Designing a nanobody against centromere protein V

The target is centromere protein V from the palm tribe Cocoseae, or possibly one domain of it. Its binding site combines a loop near the N-terminus with a largely hydrophobic patch of strands, bordered by charged residues. The binder is a nanobody of 125 residues.

Target sequence: MKRGWLYPIKPISSSRFVSNSSLLRMSVETVIHNGGCHCKRVRWQAEAPPSVVGCTCNCSNCSMRGSTHFVVPNDKFKLMEESEQFLTTYTFGTHSAKHIFCKVCGITSFYKQRGNPDGVAIVISCVDPGTLKHYEIKYFDGKGLLKI

Starting nanobody: QVQLVESGGGSVQAGGSLRLSCAASGTGVTIYAMGWFRQAPGKEREGVAALDLVYGRSYYADSVKGRFTVSLDNAKNTVYLQMNSLKPEDTALYYCAAPSKYFYYELRASDFQYWGQGTQVTVSA

Backbone model:
Amino acid sequence: MKRGWLYPIKPISSSRFVSNSSLLRMSVETVIHNGGCHCKRVRWQAEAPPSVVGCTCNCSNCSMRGSTHFVVPNDKFKLMEESEQFLTTYTFGTHSAKHIFCKVCGITSFYKQRGNPDGVAIVISCVDPGTLKHYEIKYFDGKGLLKI
Amino acid sequence: QVQLVESGGGSVQAGGSLRLSCAASGTGVTIYAMGWFRQAPGKEREGVAALDLVYGRSYYADSVKGRFTVSLDNAKNTVYLQMNSLKPEDTALYYCAAPSKYFYYELRASDFQYWGQGTQVTVSA
């Protein structure tokens, strides 16, 4: 029994050179990103991977804001309760687009996109340092989902 | 690198069902999403369905909503496309694909780097 924990040294596994499905990840770890506006009256949490692809949309409103964002599902976003009082919402057109910003410092740190009722756009520059390890920028051209 | 292999295609009469499989293999790669695309003769390739593997969300083209369902068997590294109530216009070569990077809101064909060779689905009237 006492020598039973002294097993033969496993060779450096030749299975480390054999490609198999255990090295392929089909589940992705996420982290909680904290963030908010400049004055910190608006605070939120967003669950997303530490590496994301940011989008810069060429629509007129997104271009005027000059922001790069990534999207999380609604249930992966949590606004701090005390922050709600500091939000101002701007709507236009058919009132389907909602632009949310801090009424004190004017910063949009998150918003709701037109045509995406199930998602929250997170402004990358408003994420607190430490959790977002990497992002790349993709330019959105307005073409539809699942199109080749 | 990643290999994607489709299977489960075949011929079926209208109203029938088929289940396509997409088995993924490779080393040192994380798969963030899987998409199903199809191409009928003389038509452009179109997106059919997608599964987001980060949050578990499913997406469907309007033409297949309510008839097709995507699912994952993580133990087998396999994504399925269950196709019910098949119509002749579903006849196409079906491909599975995976992106090399994750973008939650919108997945376009240009976001998909890894492609399978396709499996034929033929639906007769």
């Amino acid at each position: 029994m006492k020598r039973g924990w002294l097993y033969p040294i496993k060779p450096i596994s030749s299975s480390r050179f054999v490609s198999n499905s255990s090295l392929l990840r089909m589940s992705v770890e996420t982290v909680i990103h904290n963030g908010g506006c400049h004055c910190k009256r608006v605070r939120w949490q967003a669950e997303a991977p530490p590496s994301v692809v940011g989008c810069t949309c060429n629509c007129s409103n997104c271009s005027m804001r000059g922001s790069t964002h990534f999207v999380v599902p609604n249930d992966k976003f949590k606004l701090m309760e005390e922050s709600e009082q500091f939000l101002t919402t701007y709507t236009f057109g058919t009132h389907s687009a909602k632009h949310i910003f801090c009424k004190v410092c004017g910063i949009t740190s998150f918003y709701k996109q037109r045509g995406n009722p199930d998602g929250v756009a997170i402004v990358i520059s408003c994420v607190d340092p430490g959790t977002l390890k990497h992002y790349e920028i993709k330019y959105f051209d307005g073409k539809g989902l699942l199109k080749i | 690198q990643v290999q994607l292999v489709e299977s489960g295609g075949g011929s079926v009469q209208a109203g029938g069902s088929l289940r396509l499989s997409c088995a993924a293999s490779g080393t040192g790669v994380t798969i963030y999403a899987m998409g199903w695309f199809r191409q009928a003769p003389g038509k452009e390739r179109e997106g059919v369905a997608a599964l987001d593997l980060v949050y578990g969300r499913s997406y469907y083209a309007d033409s297949v909503k309510g008839r097709f369902t995507v699912s994952l068997d993580n133990a087998k590294n396999t994504v399925y496309l269950q196709m019910n109530s098949l119509k002749p216009e579903d006849t196409a070569l079906y491909y599975c694909a995976a992106p090399s990077k994750y973008f939650y809101y919108e997945l376009r064909a240009s976001d998909f780097q890894y492609w399978g060779q396709g499996t034929q689905v033929t639906v007769s009237a």

Every structure and every effect on binding here comes from computation, so each is a plausible guess rather than a measurement. Numbering runs sequentially along each chain, without an antibody scheme.

At the start, the binder's CDR1 loop lies along target Leu24 to Val28, CDR2 meets target Glu47, Pro49 and Pro73, and CDR3 reaches from target Val53 and Val71 to Phe140. Each round applies swaps to the baseline, the best binder so far.

Round 1 combines p.Gly26Trp, p.Val54Pro and p.Arg57Phe, and is predicted to weaken binding greatly. The variant has no reliable pose, so only the old contacts can guide us. In CDR2, Val54 rests on target Val28 and Pro49, while Arg57 forms a salt bridge with target Asp75. Proline may distort this loop, and phenylalanine cannot keep the bridge. Tryptophan also adds bulk where CDR1 grazes target Leu23 and Leu24. The baseline stays.

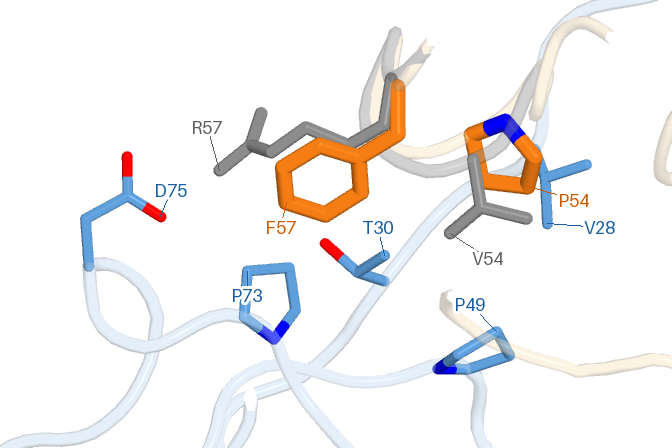
p.Val54Pro and p.Arg57Phe overlaid on the baseline pose near target Val28, Pro49 and Asp75, with old side chains gray, new ones orange and target residues blue. These views use one predicted model apiece and draw its polar contacts as dashes; the text follows the consensus of the predictions, so the two can differ.

Round 2 tries p.Thr30Ile, p.Glu106Lys and p.Arg108Gly, leaving predicted binding about the same. Binder position 30 still lies against target Arg25. In CDR3, glycine ends a like-charge encounter with target Lys138, but positions 106 and 108 both lose their packing on target Phe140. The pose shifts and adds contacts at the target's C-terminus, so gains and losses may cancel. Nothing is kept.

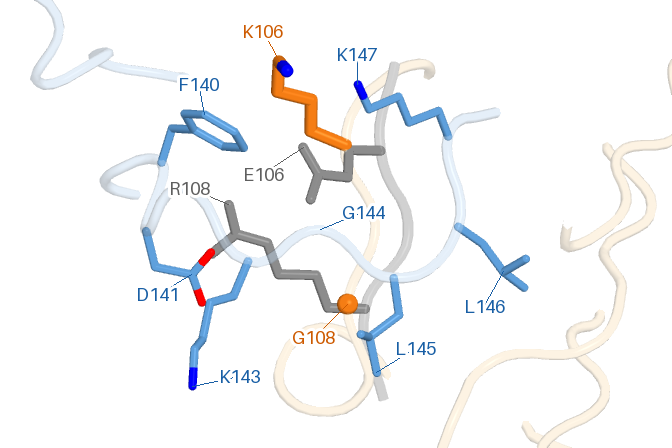
p.Glu106Lys and p.Arg108Gly near target Phe140, Leu145 and Leu146.

In round 3, p.Tyr55Trp with p.Ala109Trp is predicted to weaken binding sharply. The binder's Tyr55 hydrogen-bonds to the backbone of target Glu47 and packs against Pro73 and Lys76, whereas its Ala109 only brushes target Lys147. Tryptophan is larger than tyrosine and lacks its hydroxyl, which could spoil a close fit. No dependable pose emerges, and both swaps are dropped.

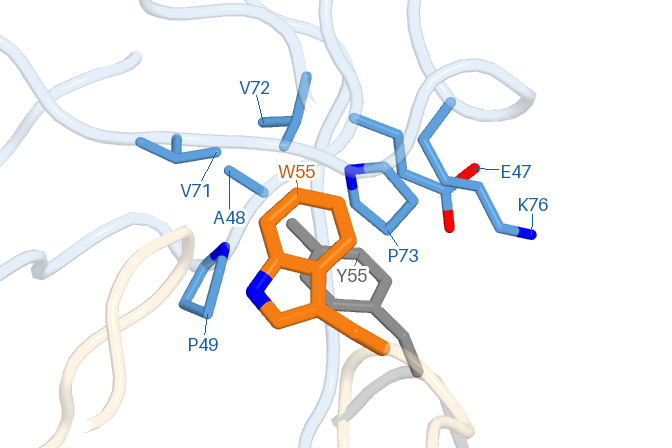
p.Tyr55Trp overlaid on the baseline pose, with target Glu47, Pro73 and Lys76.

Round 4 brings p.Val54Leu, p.Lys101Arg and p.Leu107Ile, and binding is predicted to weaken greatly. These look conservative, yet the pose becomes uncertain. Leucine may crowd the space Val54 fills beside target Val28 and Pro49. Arginine could in principle preserve Lys101's salt bridge to target Glu136, and Leu107 hardly meets the target, so the old contacts identify no clear cause. The baseline holds.

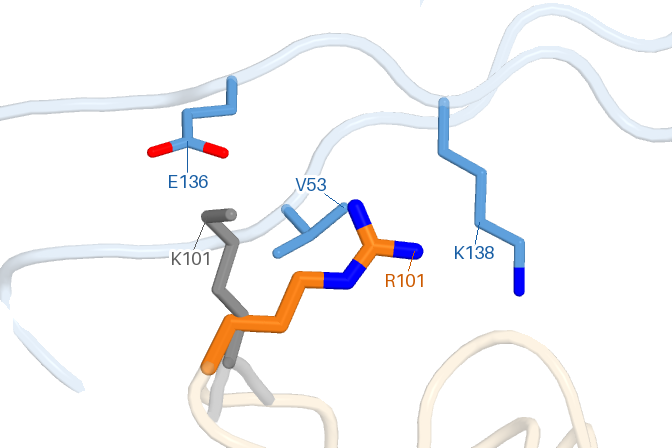
p.Lys101Arg overlaid on the baseline pose, with target Val53, Glu136 and Lys138.

For round 5, p.Gly26Tyr, p.Ile31Lys and p.Leu53Met together are predicted to weaken binding severely. The binder's Ile31 sits on target Leu24 and Met26, and its Leu53 also presses on that methionine. A charged lysine seems poorly suited to this oily cluster, although the added ring at position 26 could also interfere. No trustworthy pose is found, and the swaps are discarded.

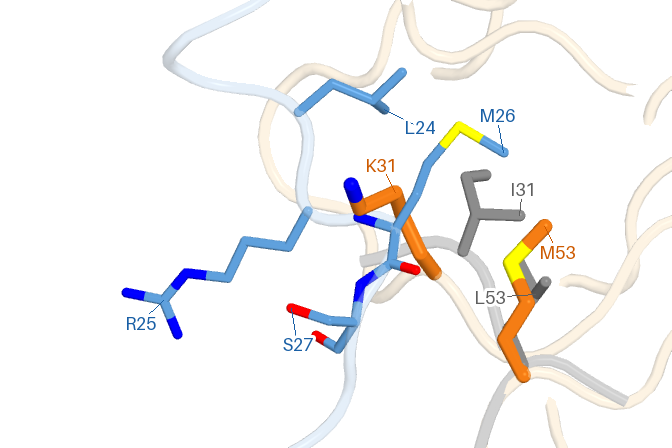
p.Ile31Lys and p.Leu53Met overlaid on the baseline pose, with target Leu24, Arg25 and Met26.

Round 6, with p.Gly28Ile, p.Arg57Leu and p.Tyr59His, is predicted to weaken binding. The binder's Gly28 just reaches target Leu23, and its Tyr59 has no stable contact. Losing glycine's flexibility might strain CDR1, and leucine at 57 cannot pair with target Asp75. With the pose uncertain, neither explanation can be confirmed. The baseline is unchanged.

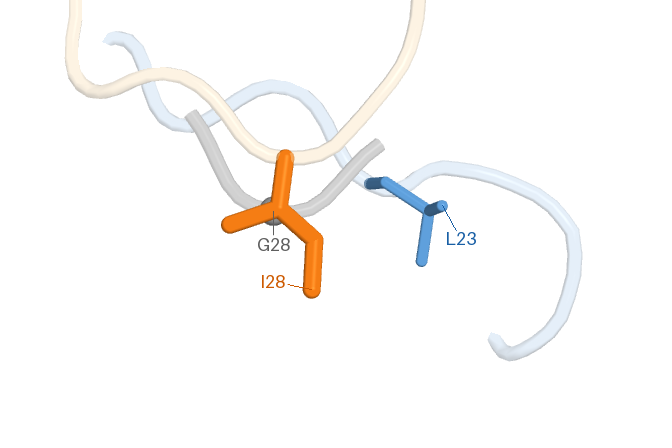
p.Gly28Ile beside target Leu23.

Round 7 makes p.Tyr55Phe, p.Tyr102Phe and p.Arg108Leu, and a large weakening of binding is predicted. Again the pose is unreliable. Phenylalanine at 55 lacks the hydroxyl that probably bonds to target Glu47. The binder's Tyr102, by contrast, bonds to target Val53 through its backbone, and replacing Arg108 should ease repulsion from target Lys138. Position 55 is thus the main suspect. None of these swaps carries forward.

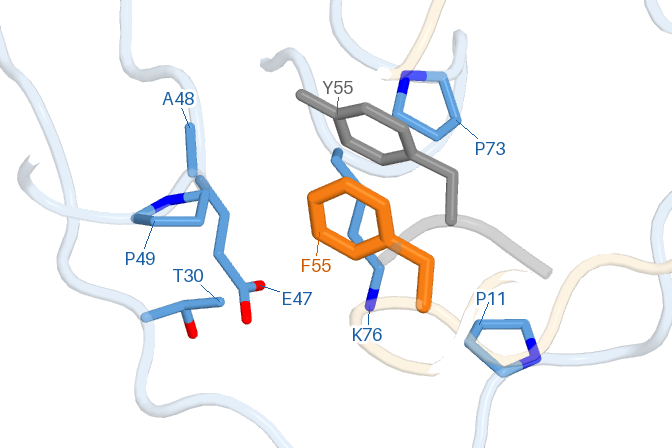
p.Tyr55Phe with target Glu47, Pro49, Pro73 and Lys76.

In round 8, p.Tyr102Phe and p.Leu107Lys make little difference to predicted binding. After a shift in pose, binder position 102 only skims target Val53, without the backbone bond, and position 107 loses its faint touch on target Leu146. Phe102 is tolerated here, which adds to the suspicion on position 55. The baseline remains.

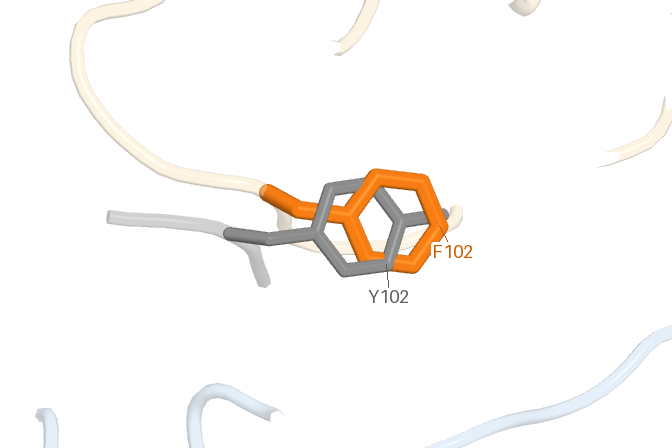
p.Tyr102Phe, with no target residue close enough to draw.

Round 9 introduces p.Ile31Tyr, p.Phe103Tyr and p.Leu107Tyr, which are predicted to weaken binding. The binder's Tyr31 keeps the backbone bond to target Arg25 and contact with Met26, but loses Leu24. As the pose moves, binder Met34 also leaves target Met26. Tyr103 adds contact with target Lys138, while Tyr107 stays peripheral. A flat ring may fit the CDR1 cluster less well than branched isoleucine. The swaps are set aside.

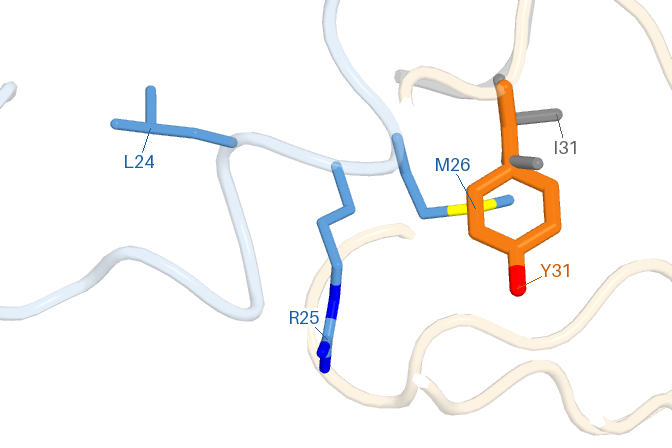
p.Ile31Tyr with target Leu24, Arg25 and Met26.

With p.Met34Val, p.Arg108Leu and p.Ala109Leu, round 10 leaves predicted binding essentially level. In a shifted pose, the shorter Val34 scarcely reaches target Met26, and both leucines only graze the target's tail around Leu146. As in round 2, removing the binder's arginine from beside target Lys138 comes with lost Phe140 packing and no net gain. The baseline stands.

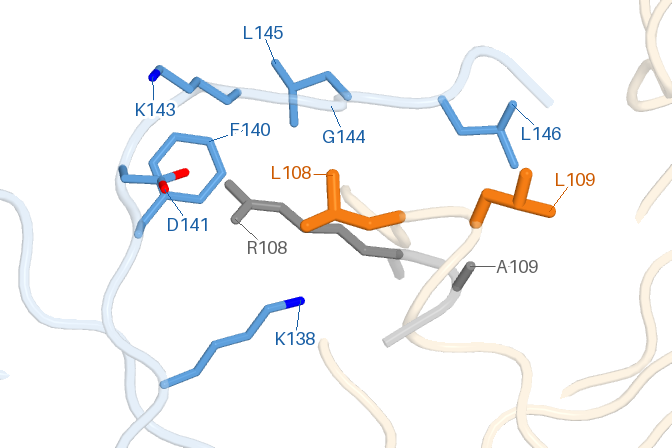
p.Arg108Leu and p.Ala109Leu near target Lys138, Phe140 and Leu146.

Round 11 combines p.Val29Ile, p.Lys101Tyr and p.Arg108Ile, and is predicted to strengthen binding. In CDR1, Ile29 keeps valine's contacts with target Leu24 and Arg25. In CDR3, Tyr101 gives up the salt bridge to target Glu136 but lies against Val53, Lys138 and Phe140, a surface that plausibly suits an aromatic ring. Ile108 touches little, though both CDR3 swaps remove positive charge near target Lys138. The pose shifts, moving binder Phe103 to target His69 and Val71 and breaking binder Asp111's bridge to target Lys138. All three swaps enter the baseline.

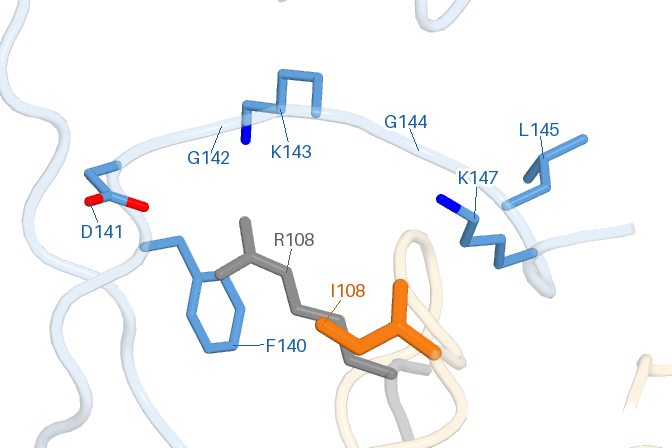
p.Arg108Ile near target Phe140, Leu145 and Lys147.

Round 12 tests p.Thr27Ala, p.Ser58Thr and p.Tyr104Trp, and binding is predicted to weaken. The binder's Ala27 loses target Ser22, and position 58 remains out of contact. Trp104 trades a hydrogen bond to target Asp118 for one to Asn116 and loses Val72. The altered pose also pulls binder Met34 off target Met26 and binder Phe103 off target His69 and Val71, which may explain the decline. The round 11 baseline stays.

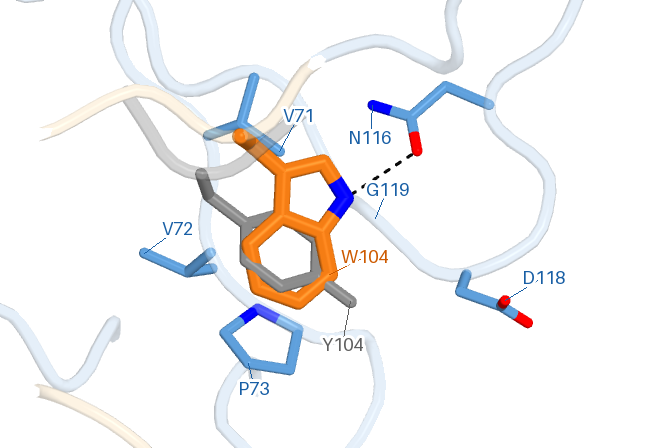
p.Tyr104Trp with target Val71, Pro73, Asn116 and Asp118.

In round 13, p.Thr27Ala, p.Tyr104Trp and p.Ala109Glu are predicted to weaken binding. In this shifted pose the binder's Trp104 covers target Val71 to Pro73, Asp118 and Gly119, but makes no hydrogen bond. Ala27 barely meets target Ser22, and Glu109 finds no lasting partner. Broader packing may not repay the lost bond here. These swaps are not retained.

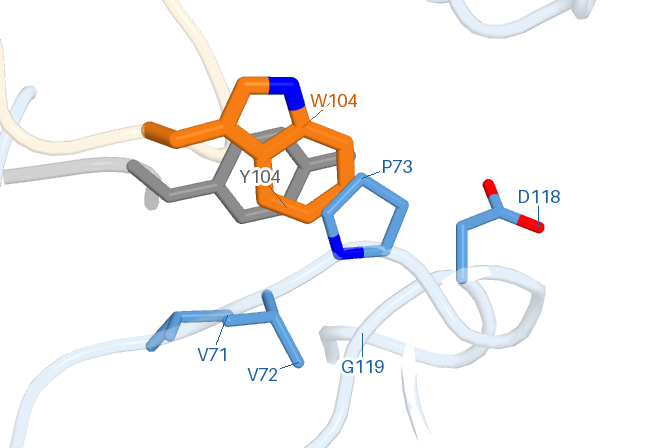
p.Tyr104Trp with target Val71, Val72, Pro73, Asp118 and Gly119.

Round 14 makes p.Ile29Gln, p.Tyr55Ile and p.Tyr105Thr, and is predicted to weaken binding drastically. No credible pose remains. Glutamine puts a polar group where the binder meets target Leu24, and threonine removes a ring that rests on target Gly115, Asn116 and Leu145. Isoleucine cannot offer a hydroxyl to target Glu47. Every replacement of binder Tyr55 has accompanied a lost pose, though never as a lone swap. The baseline holds.

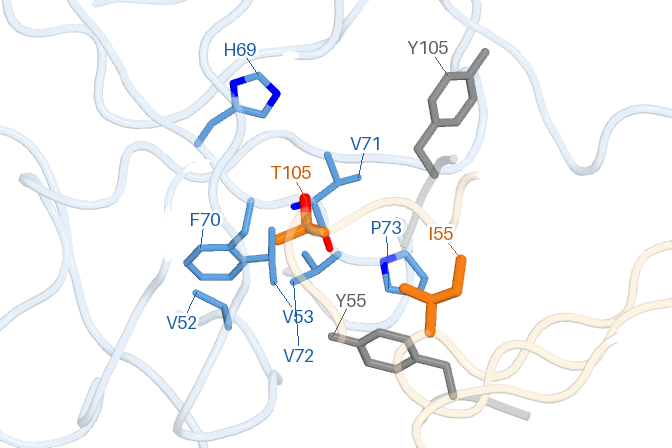
p.Tyr105Thr and p.Tyr55Ile overlaid on the baseline pose, with target Val53, Val71 and Pro73.

For round 15, p.Tyr101Lys, p.Tyr102Phe and p.Ile108Arg are predicted to weaken binding. The binder's Lys101 regains its bridge to target Glu136 but loses the ring's packing on Val53, Lys138 and Phe140, and the pose shifts. Phe102 still only skims target Val53, and Arg108 has no steady partner. Since earlier changes at 102 and 108 appeared in neutral variants, losing Tyr101 is the likeliest cause. The baseline is kept.

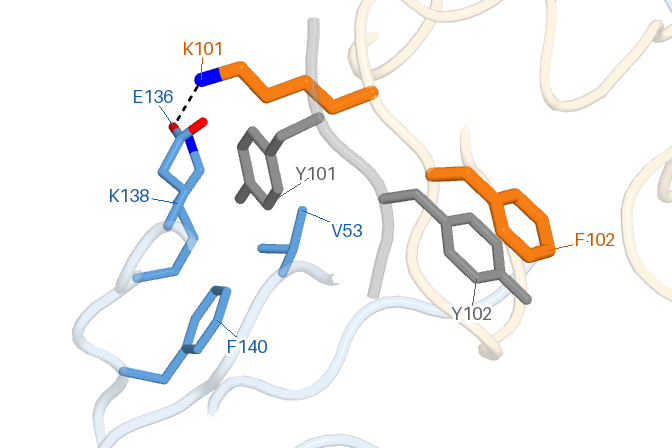
p.Tyr101Lys and p.Tyr102Phe with target Val53, Glu136, Lys138 and Phe140.

Round 16 joins p.Thr27Ala, p.Pro99Arg and p.Tyr104Trp, and is predicted to strengthen binding. The binder's Ala27 stays on target Ser22, while Trp104 both covers the patch from target Val71 to Gly119 and hydrogen-bonds to Asn116. The pose shifts, adding contacts from binder Val2 to target Leu24, Tyr32 to target Pro49, and Tyr101 to target Lys138 through a hydrogen bond, although binder Phe103 leaves target His69 and Val71. Arg99 itself makes no steady contact. Because the other two swaps fared poorly in rounds 12 and 13, replacing proline may let CDR3 settle differently around the larger ring. This trio joins the baseline.

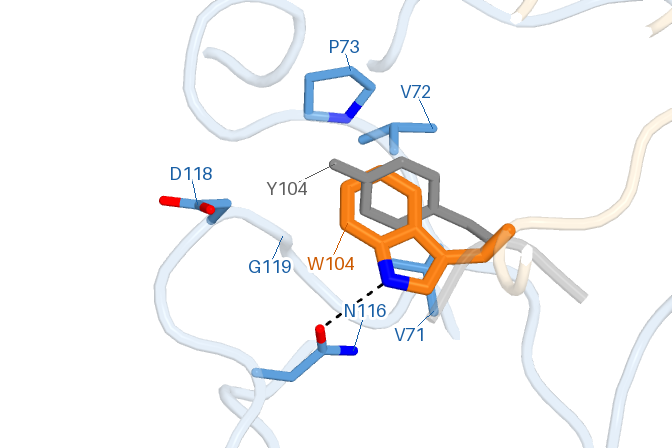
p.Tyr104Trp with target Val71, Pro73, Asn116, Asp118 and Gly119.

In round 17, p.Ser58Thr with p.Glu106Leu is predicted to strengthen binding. Neither binder position holds a stable contact before or after. Elsewhere, binder Tyr105 gains packing on target Asn116 and binder Arg57 leaves target Pro73. The contacts do not really explain the gain. Both swaps pass into the baseline.

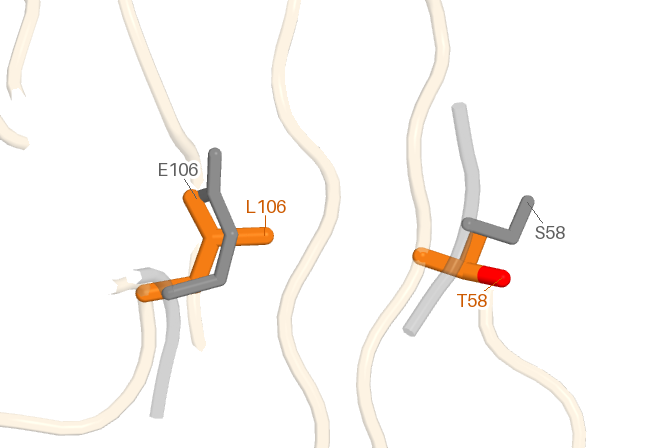
p.Ser58Thr and p.Glu106Leu, with no target residue close enough to draw.

Round 18 tries p.Ile31Thr, p.Tyr102Arg and p.Tyr105Pro, and binding is predicted to weaken greatly. The binder's Thr31 loses target Leu24, Arg25 and Met26, and its CDR1 neighbors lose contacts as the pose shifts. Arg102 moves to target Cys55 and Phe140, giving up tyrosine's hydrogen bonds to the backbones of Val53 and Val71. Pro105 still touches target Asn116 but loses the bond to it, along with Phe140 and Leu146. Both loops seem to lose their footing, and the swaps are dropped.

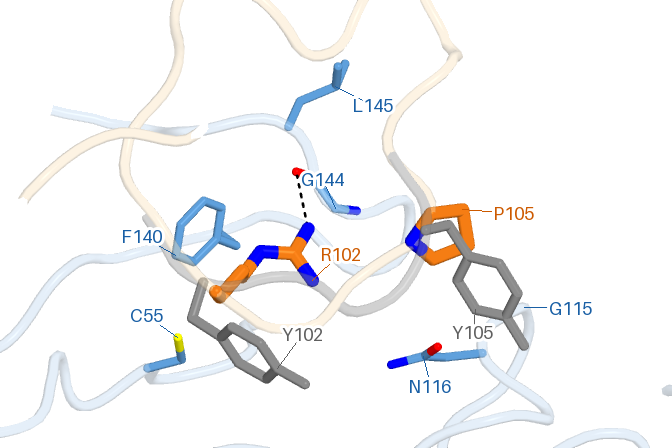
p.Tyr102Arg and p.Tyr105Pro, with the old binder overlaid on the new pose, near target Cys55, Asn116 and Phe140.

The best design overall is the round 17 baseline, carrying p.Thr27Ala, p.Val29Ile, p.Ser58Thr, p.Pro99Arg, p.Lys101Tyr, p.Tyr104Trp, p.Glu106Leu and p.Arg108Ile. It is predicted to bind far more strongly than the start, with a confidently modelled interface.

Final nanobody: QVQLVESGGGSVQAGGSLRLSCAASGAGITIYAMGWFRQAPGKEREGVAALDLVYGRTYYADSVKGRFTVSLDNAKNTVYLQMNSLKPEDTALYYCAARSYYFWYLLIASDFQYWGQGTQVTVSA

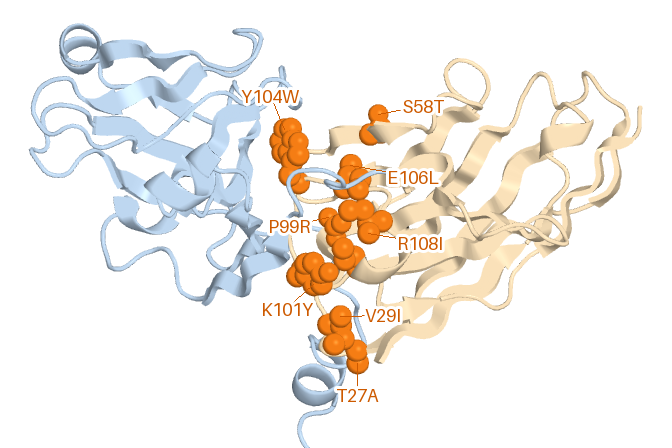
The whole final complex, with the target pale blue, the binder pale orange and side chains that differ from the start as orange spheres.

The predictions favor a binder anchored in three places, although no swap is tested alone. In CDR1, they favor backbone bonds from positions 29 and 31 to target Arg25, with hydrophobic Ile31 against target Leu24 and Met26. In CDR2, they favor compact Val54 against target Val28 and Pro49, and Tyr55 bonding to target Glu47.

In CDR3, they favor an aromatic run: Tyr101 and Phe103 on target Val53 and Lys138, Tyr102 bonding to the backbone of the target's strands, and Tyr105 on target Asn116 and Phe140. Trp104 over target Val71 to Pro73 is favored only in the designs that also carry Arg99. On these predictions, the binder changes to avoid are bulk at 26, polar or aromatic residues at 31, replacements of Val54 or Tyr55, positive charge at 101 or 102, and loss of the ring at 105.